# Substitutions in a nanobody against a transposase-domain protein

The target is a transposase Tn5 dimerisation domain-containing protein from the Terrabacteria group.

Target sequence: MRPEQPCSIALETDEWQALAAVHLQTTHLPRTPPSLRDAMRWIGQLGGFLARTGDGDPGVKVLWQGFQRLHNLTIMWRLARGT

Starting nanobody, numbered sequentially along the chain: QVQLQESGGGLVQAGGSLRLSCAASERLDLRYIVGWFRQGPGKEREFAAAISWILDTTYYADSVKGRFTISRDNDKNTVYLQMNSLKPDDTAVYYCAALRLPYGYDYSDPSSYAYWGQGTQVTVSS

Computed backbone of the complex, before any changes:
Amino acid sequence: MRPEQPCSIALETDEWQALAAVHLQTTHLPRTPPSLRDAMRWIGQLGGFLARTGDGDPGVKVLWQGFQRLHNLTIMWRLARGT
Amino acid sequence: QVQLQESGGGLVQAGGSLRLSCAASERLDLRYIVGWFRQGPGKEREFAAAISWILDTTYYADSVKGRFTISRDNDKNTVYLQMNSLKPDDTAVYYCAALRLPYGYDYSDPSSYAYWGQGTQVTVSS
């Protein structure tokens, strides 16, 4: 696992932007992508992962559900930005 | 399109070892899960092992746990299956397969995998 690397090694730019916008509740996004660890946990939260203190990383099925939801969020993100 | 090519199969005596390789035609990003399946004579394909890079986790069928090790080369598009303490019951065609989240998720189910290699024969003699 490469938890410290930027999530862009696994996510397209519009994908991590949509993810960050929803998680941070803002369209004023950071200039750099969040870490892969953070992105995985945020995607897991979309898929039902609770992300409590001391929890490990989300499992495959939870990530699958989260990626499904992220796909839809990314579509809306693209439409909102006119891209 | 990802293309997968297995190698390293062959004939080995019981108790011996083999290392199978699965080369992908292009870099697999971290959303891929790569699995090994096997099909013995007159049997259905069954799960042997899988690796998820994004989860940093490996999975094994009970029948191979402790004897087989799946790994991935950091610098190459290659996944390995190290098979130790081989038994005649391990005789099968071994297939490499890949799925990419979220288009599939069940690493133990062949139907979750979109890409398959041609297979490599492993024969374990007693």
């Amino acid at each position: 696992m490469r938890p410290e690397q930027p999530c862009s090694i696994a996510l397209e730019t519009d994908e991590w932007q949509a993810l960050a916008a929803v998680h941070l509740q803002t369209t004023h996004l950071p200039r750099t992508p969040p870490s892969l660890r953070d992105a995985m946990r945020w995607i897991g939260q979309l898929g039902g992962f609770l992300a409590r203190t001391g929890d490990g990383d989300p499992g495959v099925k939870v990530l699958w559900q989260g990626f499904q939801r992220l796909h839809n969020l990314t579509i809306m993100w693209r439409l909102a930005r006119g891209t | 399109q990802v293309q997968l090519q297995e190698s390293g199969g062959g004939l080995v005596q019981a108790g011996g070892s083999l290392r199978l390789s699965c080369a992908a035609s292009e870099r697999l990003d971290l959303r891929y899960i790569v699995g090994w399946f096997r099909q013995g004579p007159g049997k259905e394909r069954e799960f042997a092992a899988a690796i998820s890079w994004i989860l940093d986790t490996t999975y094994y069928a009970d029948s191979v746990k402790g004897r087989f090790t799946i790994s991935r080369d950091n610098d190459k598009n290659t996944v390995y299956l190290q098979m130790n303490s081989l038994k005649p019951d391990d005789t099968a065609v071994y297939y490499c397969a890949a799925l990419r989240l979220p288009y599939g998720y069940d690493y133990s189910d062949p139907s979750s995998y979109a890409y398959w290699g041609q297979g490599t024969q492993v024969t374990v003699s007693s």

Every structure and outcome here is a computed prediction, not a measurement.

1. Is the nanobody predicted to bind more strongly with asparagine in place of Asp29 and glutamate in place of Leu101? Result: No, far more weakly than the starting design, our first incumbent. Binder Asp29 only grazes target Ile9, but Leu101 rests against target Trp64 and Phe67. Burying a charge beside those rings is probably costly, though neither substitution is isolated.

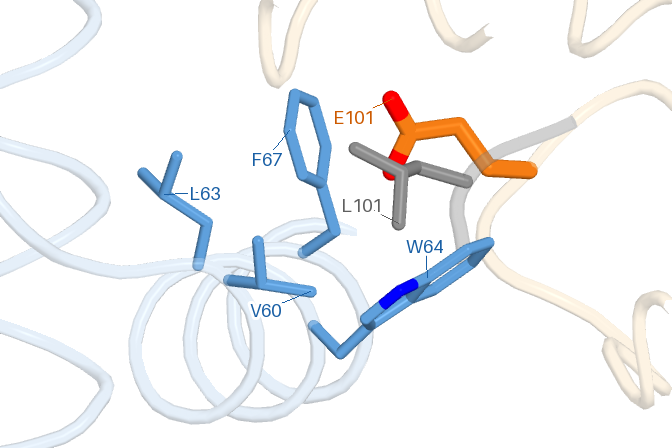
Glutamate (orange) in place of binder Leu101 (gray), with target Val60, Leu63, Trp64 and Phe67 in blue. Each close-up shows one of several predicted models, with close polar atoms joined by dashes; the text follows the consensus of the predictions, so the two can differ.

2. Should glycine in place of Ile33 be a priority? Result: No, predicted binding falls sharply. Binder Ile33 touches target Val60. Glycine removes that hydrophobic side chain and may also loosen the loop.

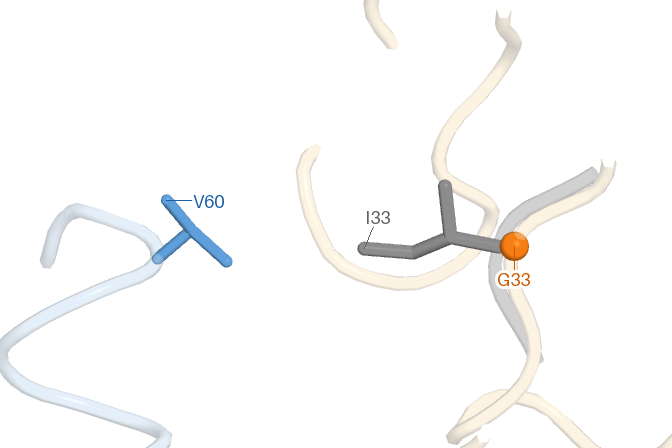
Glycine in place of Ile33, with target Val60.

3. Do phenylalanine in place of Ile54 and glycine in place of Tyr105 affect binding? Result: They seem to: predicted binding weakens. In the incumbent, Ile54 meets target Met40, and Tyr105 lies against target Lys61 and Trp64. The variant cannot be placed reliably, and either substitution could be responsible.

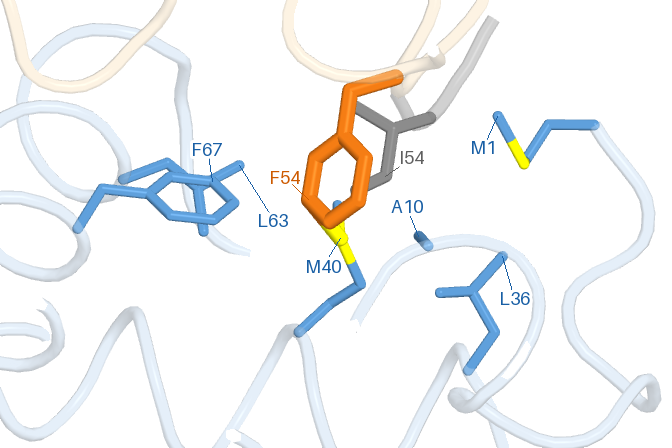
Phenylalanine in place of Ile54, with target Leu36, Met40 and Leu63.

4. Does methionine in place of Leu55 strengthen, weaken or preserve binding? Result: Preserves it, by this prediction, so the incumbent stays. Methionine keeps target Gly59 and Val60 and trades Leu63 for Pro58, apparently an even exchange between nonpolar side chains.

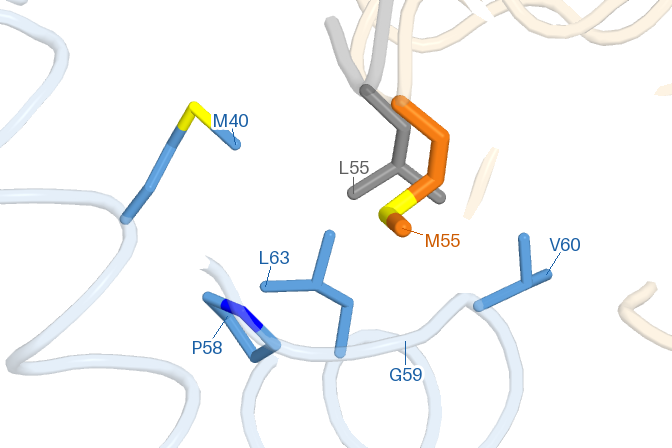
Methionine in place of Leu55, with target Pro58, Gly59, Val60 and Leu63.

5. Does it hurt to put leucine in place of Ile33, glutamine in place of both Trp53 and Pro102, and phenylalanine in place of Tyr105? Result: Yes, modelled binding suffers badly. Binder Pro102 sits against target Phe67 and Gln68 while its backbone hydrogen-bonds to target Trp64. Losing its rigid ring is one plausible cause among several.

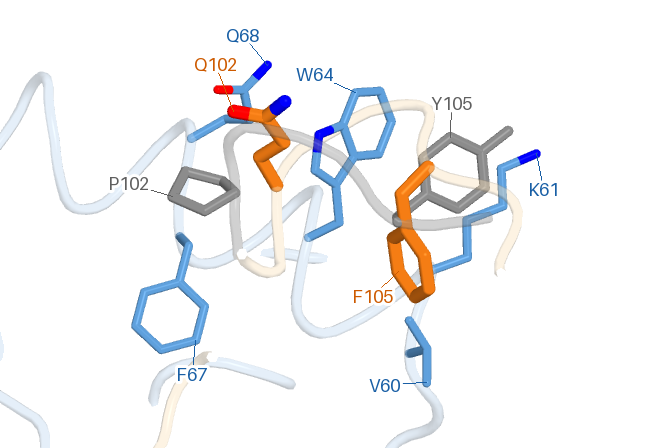
Phenylalanine in place of Tyr105 and glutamine in place of Pro102, superimposed beside target Trp64 and Phe67.

6. Is stronger binding predicted with methionine in place of Asp56 and leucine in place of Pro102? Result: No, it appears far weaker. Binder Asp56 only brushes target Met1, so suspicion again falls on the proline, which may shape its loop to fit the target helix.

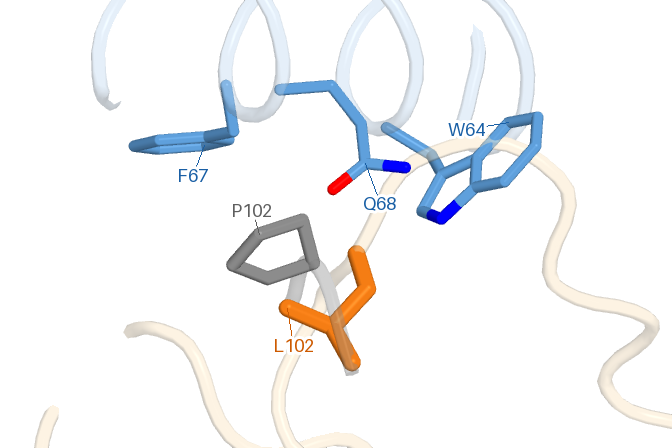
Leucine in place of Pro102, superimposed beside target Trp64, Phe67 and Gln68.

7. Should we prioritize tryptophan in place of Asp29, serine in place of Arg31, arginine in place of Pro102 and asparagine in place of Tyr105? Result: No, expected binding drops steeply. Serine cannot reproduce the salt bridge from binder Arg31 to target Glu15, and two residues facing target Trp64 change too. Their effects cannot be separated.

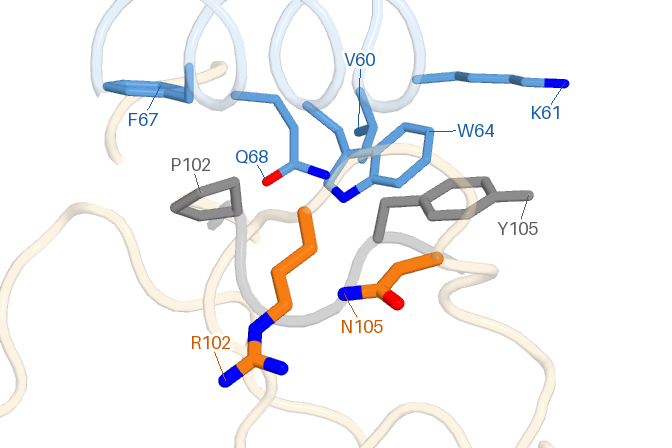
Arginine in place of Pro102 and asparagine in place of Tyr105, superimposed beside target Trp64 and Phe67.

8. Do glutamine in place of Leu55 and phenylalanine in place of Asp106 affect binding? Result: They seem to: predicted binding improves, and this variant becomes the incumbent. Gln55 gives up target Val60 and Leu63 but hydrogen-bonds to the backbone of target Asp57. Phe106 grazes target Trp64, where aspartate had no lasting contact. Elsewhere, binder Leu30 takes over target Met40 from Ile54, and binder Arg31 gains a hydrogen bond to the backbone of target Ala10. Either substitution could drive the gain.

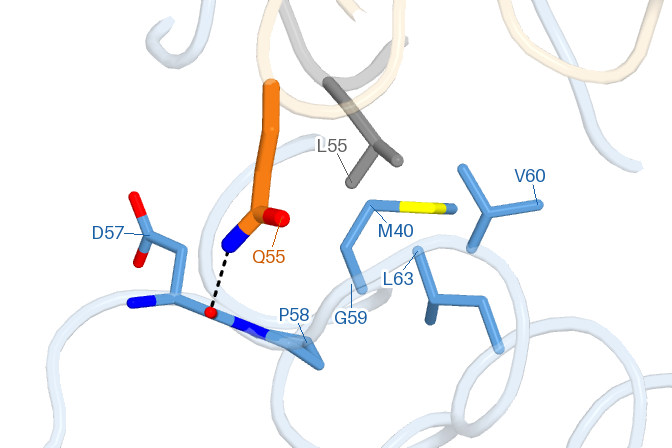
Glutamine in place of Leu55, with target Asp57, Gly59, Val60 and Leu63.

9. Do aspartate in place of Leu30 and threonine in place of Ile54 strengthen, weaken or preserve binding? Result: They weaken it greatly, by this prediction. The incumbent's Leu30 touches target Met1 and Met40, while its Ile54 now covers target Gly59, Val60 and Leu63. More polar side chains probably suit these greasy surfaces poorly.

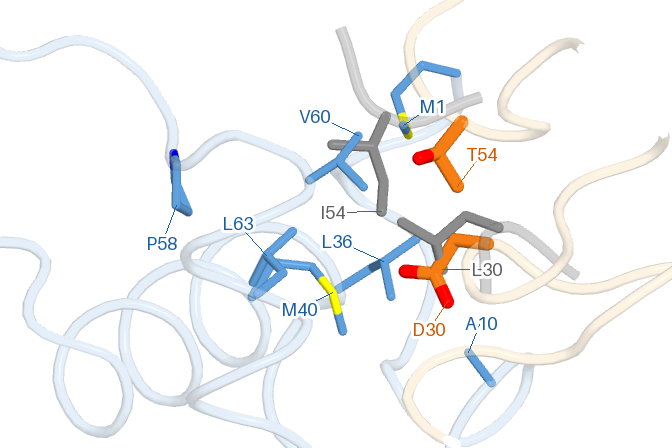
Aspartate in place of Leu30 and threonine in place of Ile54, superimposed beside target Met40, Val60 and Leu63.

10. Is there harm in valine in place of Asp29, tyrosine in place of Leu30, asparagine in place of Gln55 and phenylalanine in place of Tyr105? Result: Yes, computed binding suffers heavily. Tyrosine might crowd the space beside target Met40, and the shorter asparagine might not reach target Asp57, but no dependable pose supports either guess.

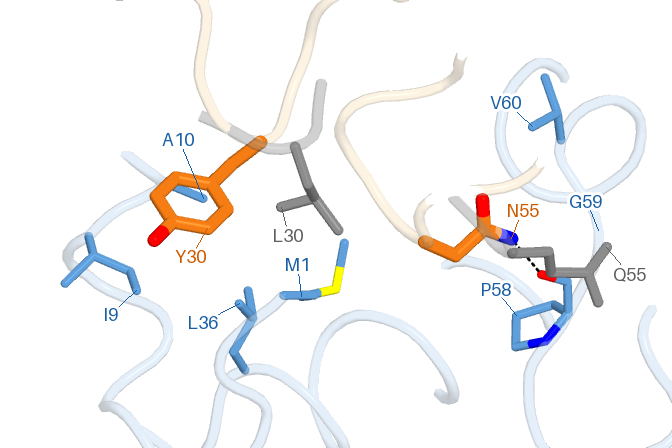
Tyrosine in place of Leu30 and asparagine in place of Gln55, with target Met1, Ala10 and Gly59.

11. Is the variant with arginine in place of Tyr103 predicted to bind more strongly? Result: No, much more weakly. Binder Tyr103 makes only glancing contact with target His71, so the contacts do not explain the loss. Arginine may be a poor fit for the loop as it stands.

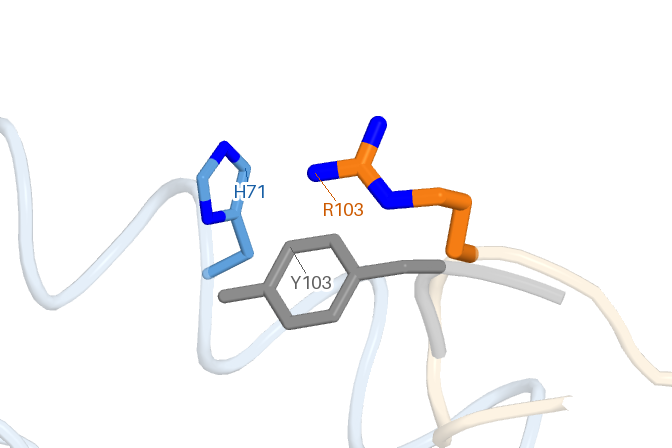
Arginine in place of Tyr103, with target His71.

12. Does aspartate in place of Ile54 deserve priority? Result: No, predicted binding falls a long way. Isoleucine lies against target Gly59, Val60 and Leu63, where a carboxylate would probably shed water without finding a compensating partner.

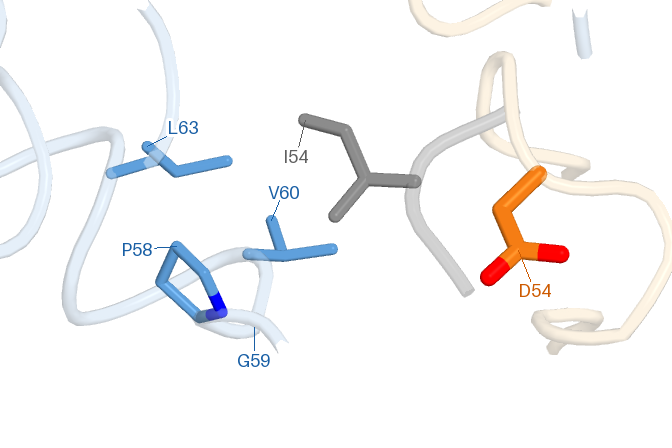
Aspartate in place of Ile54, superimposed beside target Gly59, Val60 and Leu63.

13. Does isoleucine in place of Pro102 affect binding? Result: It seems to: modelled binding weakens severely. Proline nestles against target Phe67 and Gln68, and this time it is replaced alone. Since isoleucine is also nonpolar, the likely requirement is proline's compact shape or its constraint on the backbone.

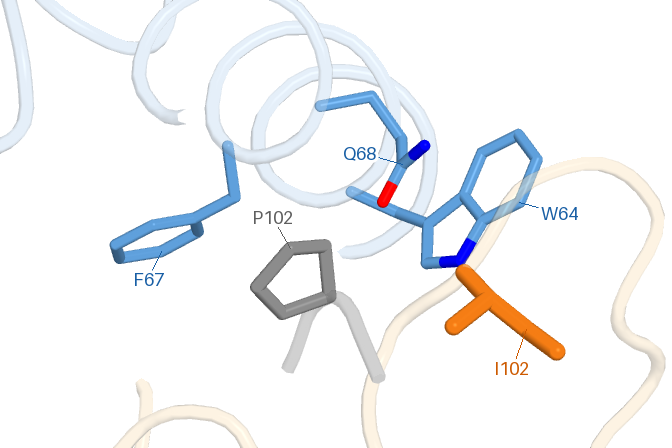
Isoleucine in place of Pro102, with target Trp64, Phe67 and Gln68.

14. Does serine in place of Asp109 strengthen, weaken or preserve binding? Result: Strengthens it, by this prediction, and Ser109 joins the incumbent. Neither residue touches the target consistently, so contacts do not account for the gain. Removing the charge may affect the loop indirectly.

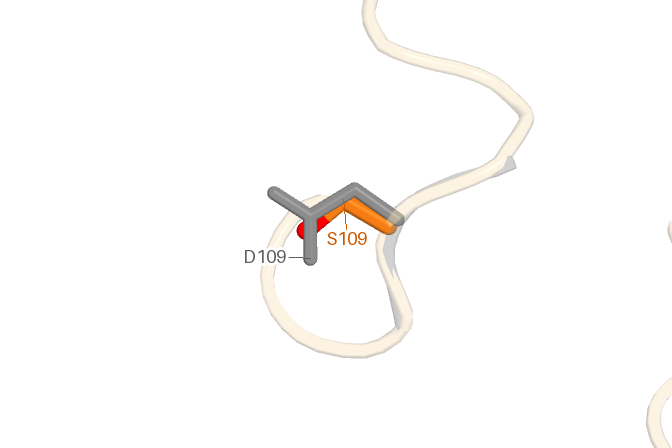
Serine in place of Asp109, with no target residue near enough to draw.

15. Do asparagine in place of Asp29 and glycine in place of Tyr105 hurt? Result: Yes, expected binding suffers greatly. Binder Asp29 touches target Ala10, and Tyr105 spans target Val60, Lys61 and Trp64. Removing the ring may leave that patch uncovered in this loop arrangement, though asparagine could contribute.

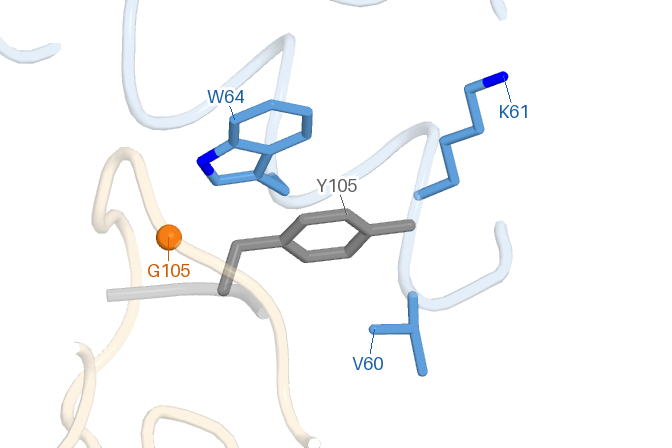
Glycine in place of Tyr105, superimposed beside target Val60, Lys61 and Trp64.

16. Is stronger binding predicted with leucine in place of both Trp53 and Gln55, arginine in place of Tyr103 and glycine in place of Tyr105? Result: Yes, it appears stronger, and all four enter the incumbent. The pose shifts. Arg103 lies against target Trp64 and makes backbone hydrogen bonds to it and to target Gln68, while Gly105 also bonds to Trp64 through its backbone. Leu55 trades glutamine's hydrogen bond for target Val60 and Leu63, and binder position 53 still makes no lasting contact. Arg103 fared badly alone, and Gly105 appeared in two losing variants, so their value seems to depend on context. Perhaps glycine lets the rearranged backbone approach the helix.

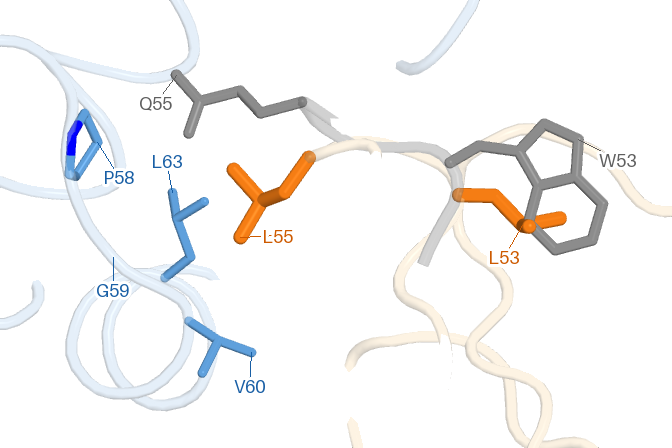
Leucine in place of both Gln55 and Trp53, with the binders superimposed beside target Val60 and Leu63.

17. Should we prioritize tyrosine in place of both Leu53 and Asp56, isoleucine in place of Leu55 and tryptophan in place of Tyr107? Result: No, predicted binding falls sharply. Ile55 keeps target Leu63 but loses Val60. Trp107 meets target Val60 and Trp64 just as tyrosine does, and neither new tyrosine engages the target. These modest differences hardly explain so large a loss.

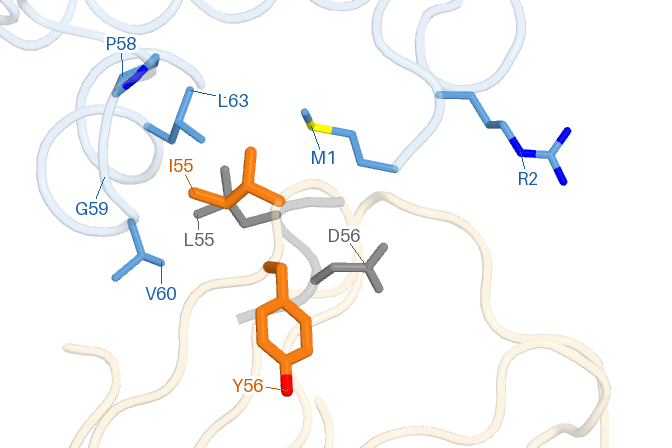
Isoleucine in place of Leu55 and tyrosine in place of Asp56, with target Met1, Val60 and Leu63.

18. Does methionine in place of Leu55 affect this incumbent's binding? Result: It doesn't appear to: predicted binding is comparable, and leucine stays. Methionine retains target Val60 and Leu63 and adds Gly59, again suggesting that either side chain suits this patch.

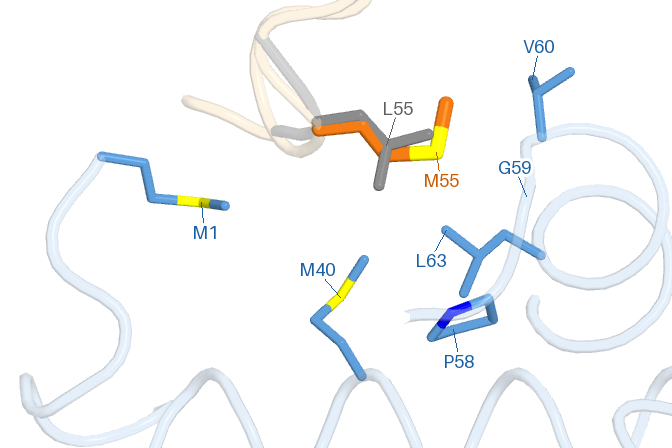
Methionine in place of Leu55, with target Gly59, Val60 and Leu63.

19. Do valine in place of Arg31, tyrosine in place of Leu55, tryptophan in place of Leu99 and leucine in place of Pro102 strengthen, weaken or preserve binding? Result: They weaken it greatly, by this prediction. The variant removes the salt bridge to target Glu15 and the proline against target Phe67, Gln68 and His71, while enlarging residues that face target Val60 and Trp64. Any of these could contribute.

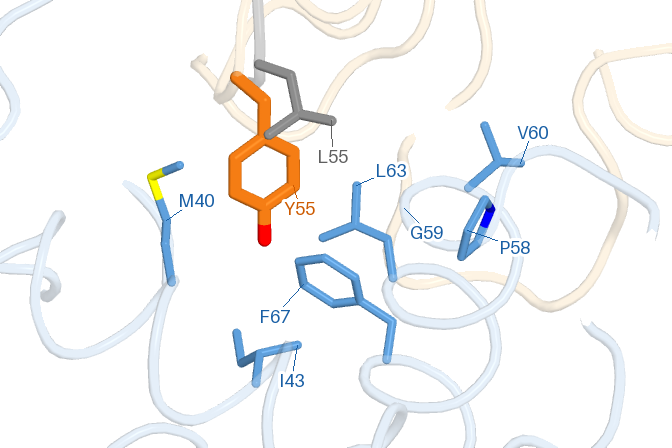
Tyrosine in place of Leu55, with target Met40, Val60 and Leu63.

The best design is variant 16, predicted to bind far better than the start. It carries Leu53, Arg103, Gly105, Phe106 and Ser109, with position 55 back at its original leucine.

Final sequence: QVQLQESGGGLVQAGGSLRLSCAASERLDLRYIVGWFRQGPGKEREFAAAISLILDTTYYADSVKGRFTISRDNDKNTVYLQMNSLKPDDTAVYYCAALRLPRGGFYSSPSSYAYWGQGTQVTVSS

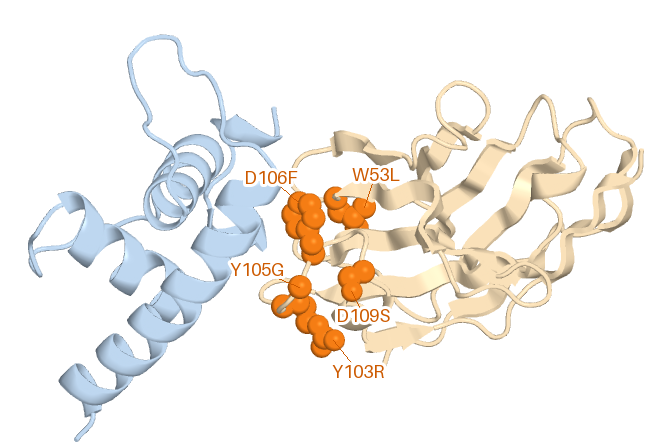
The final complex, with the target pale blue, the binder pale orange and side chains that differ from the start as orange spheres.

The predictions favor a binder that covers the target's helical face of Val60, Leu63, Trp64 and Phe67 with nonpolar side chains. Target Trp64 is the hub, surrounded by binder Ile33, Leu99, Leu101, Phe106 and Tyr107 and hydrogen-bonded by the backbone of Arg103 and Gly105. Those last two are favored only as part of the set that includes Leu53 and Leu55.

Elsewhere on the binder, the predictions favor proline at 102 and isoleucine at 33 and 54, each supported by a single substitution. Leucine and methionine serve about equally at 55, and glutamine is accommodated alongside Phe106. Keeping Leu30 and the Arg31 salt bridge to target Glu15 also looks prudent, though that evidence comes from combined substitutions. The changes to avoid are replacing Pro102, stripping away the side chain at 33, and putting acidic residues at the hydrophobic positions 30, 54 and 101.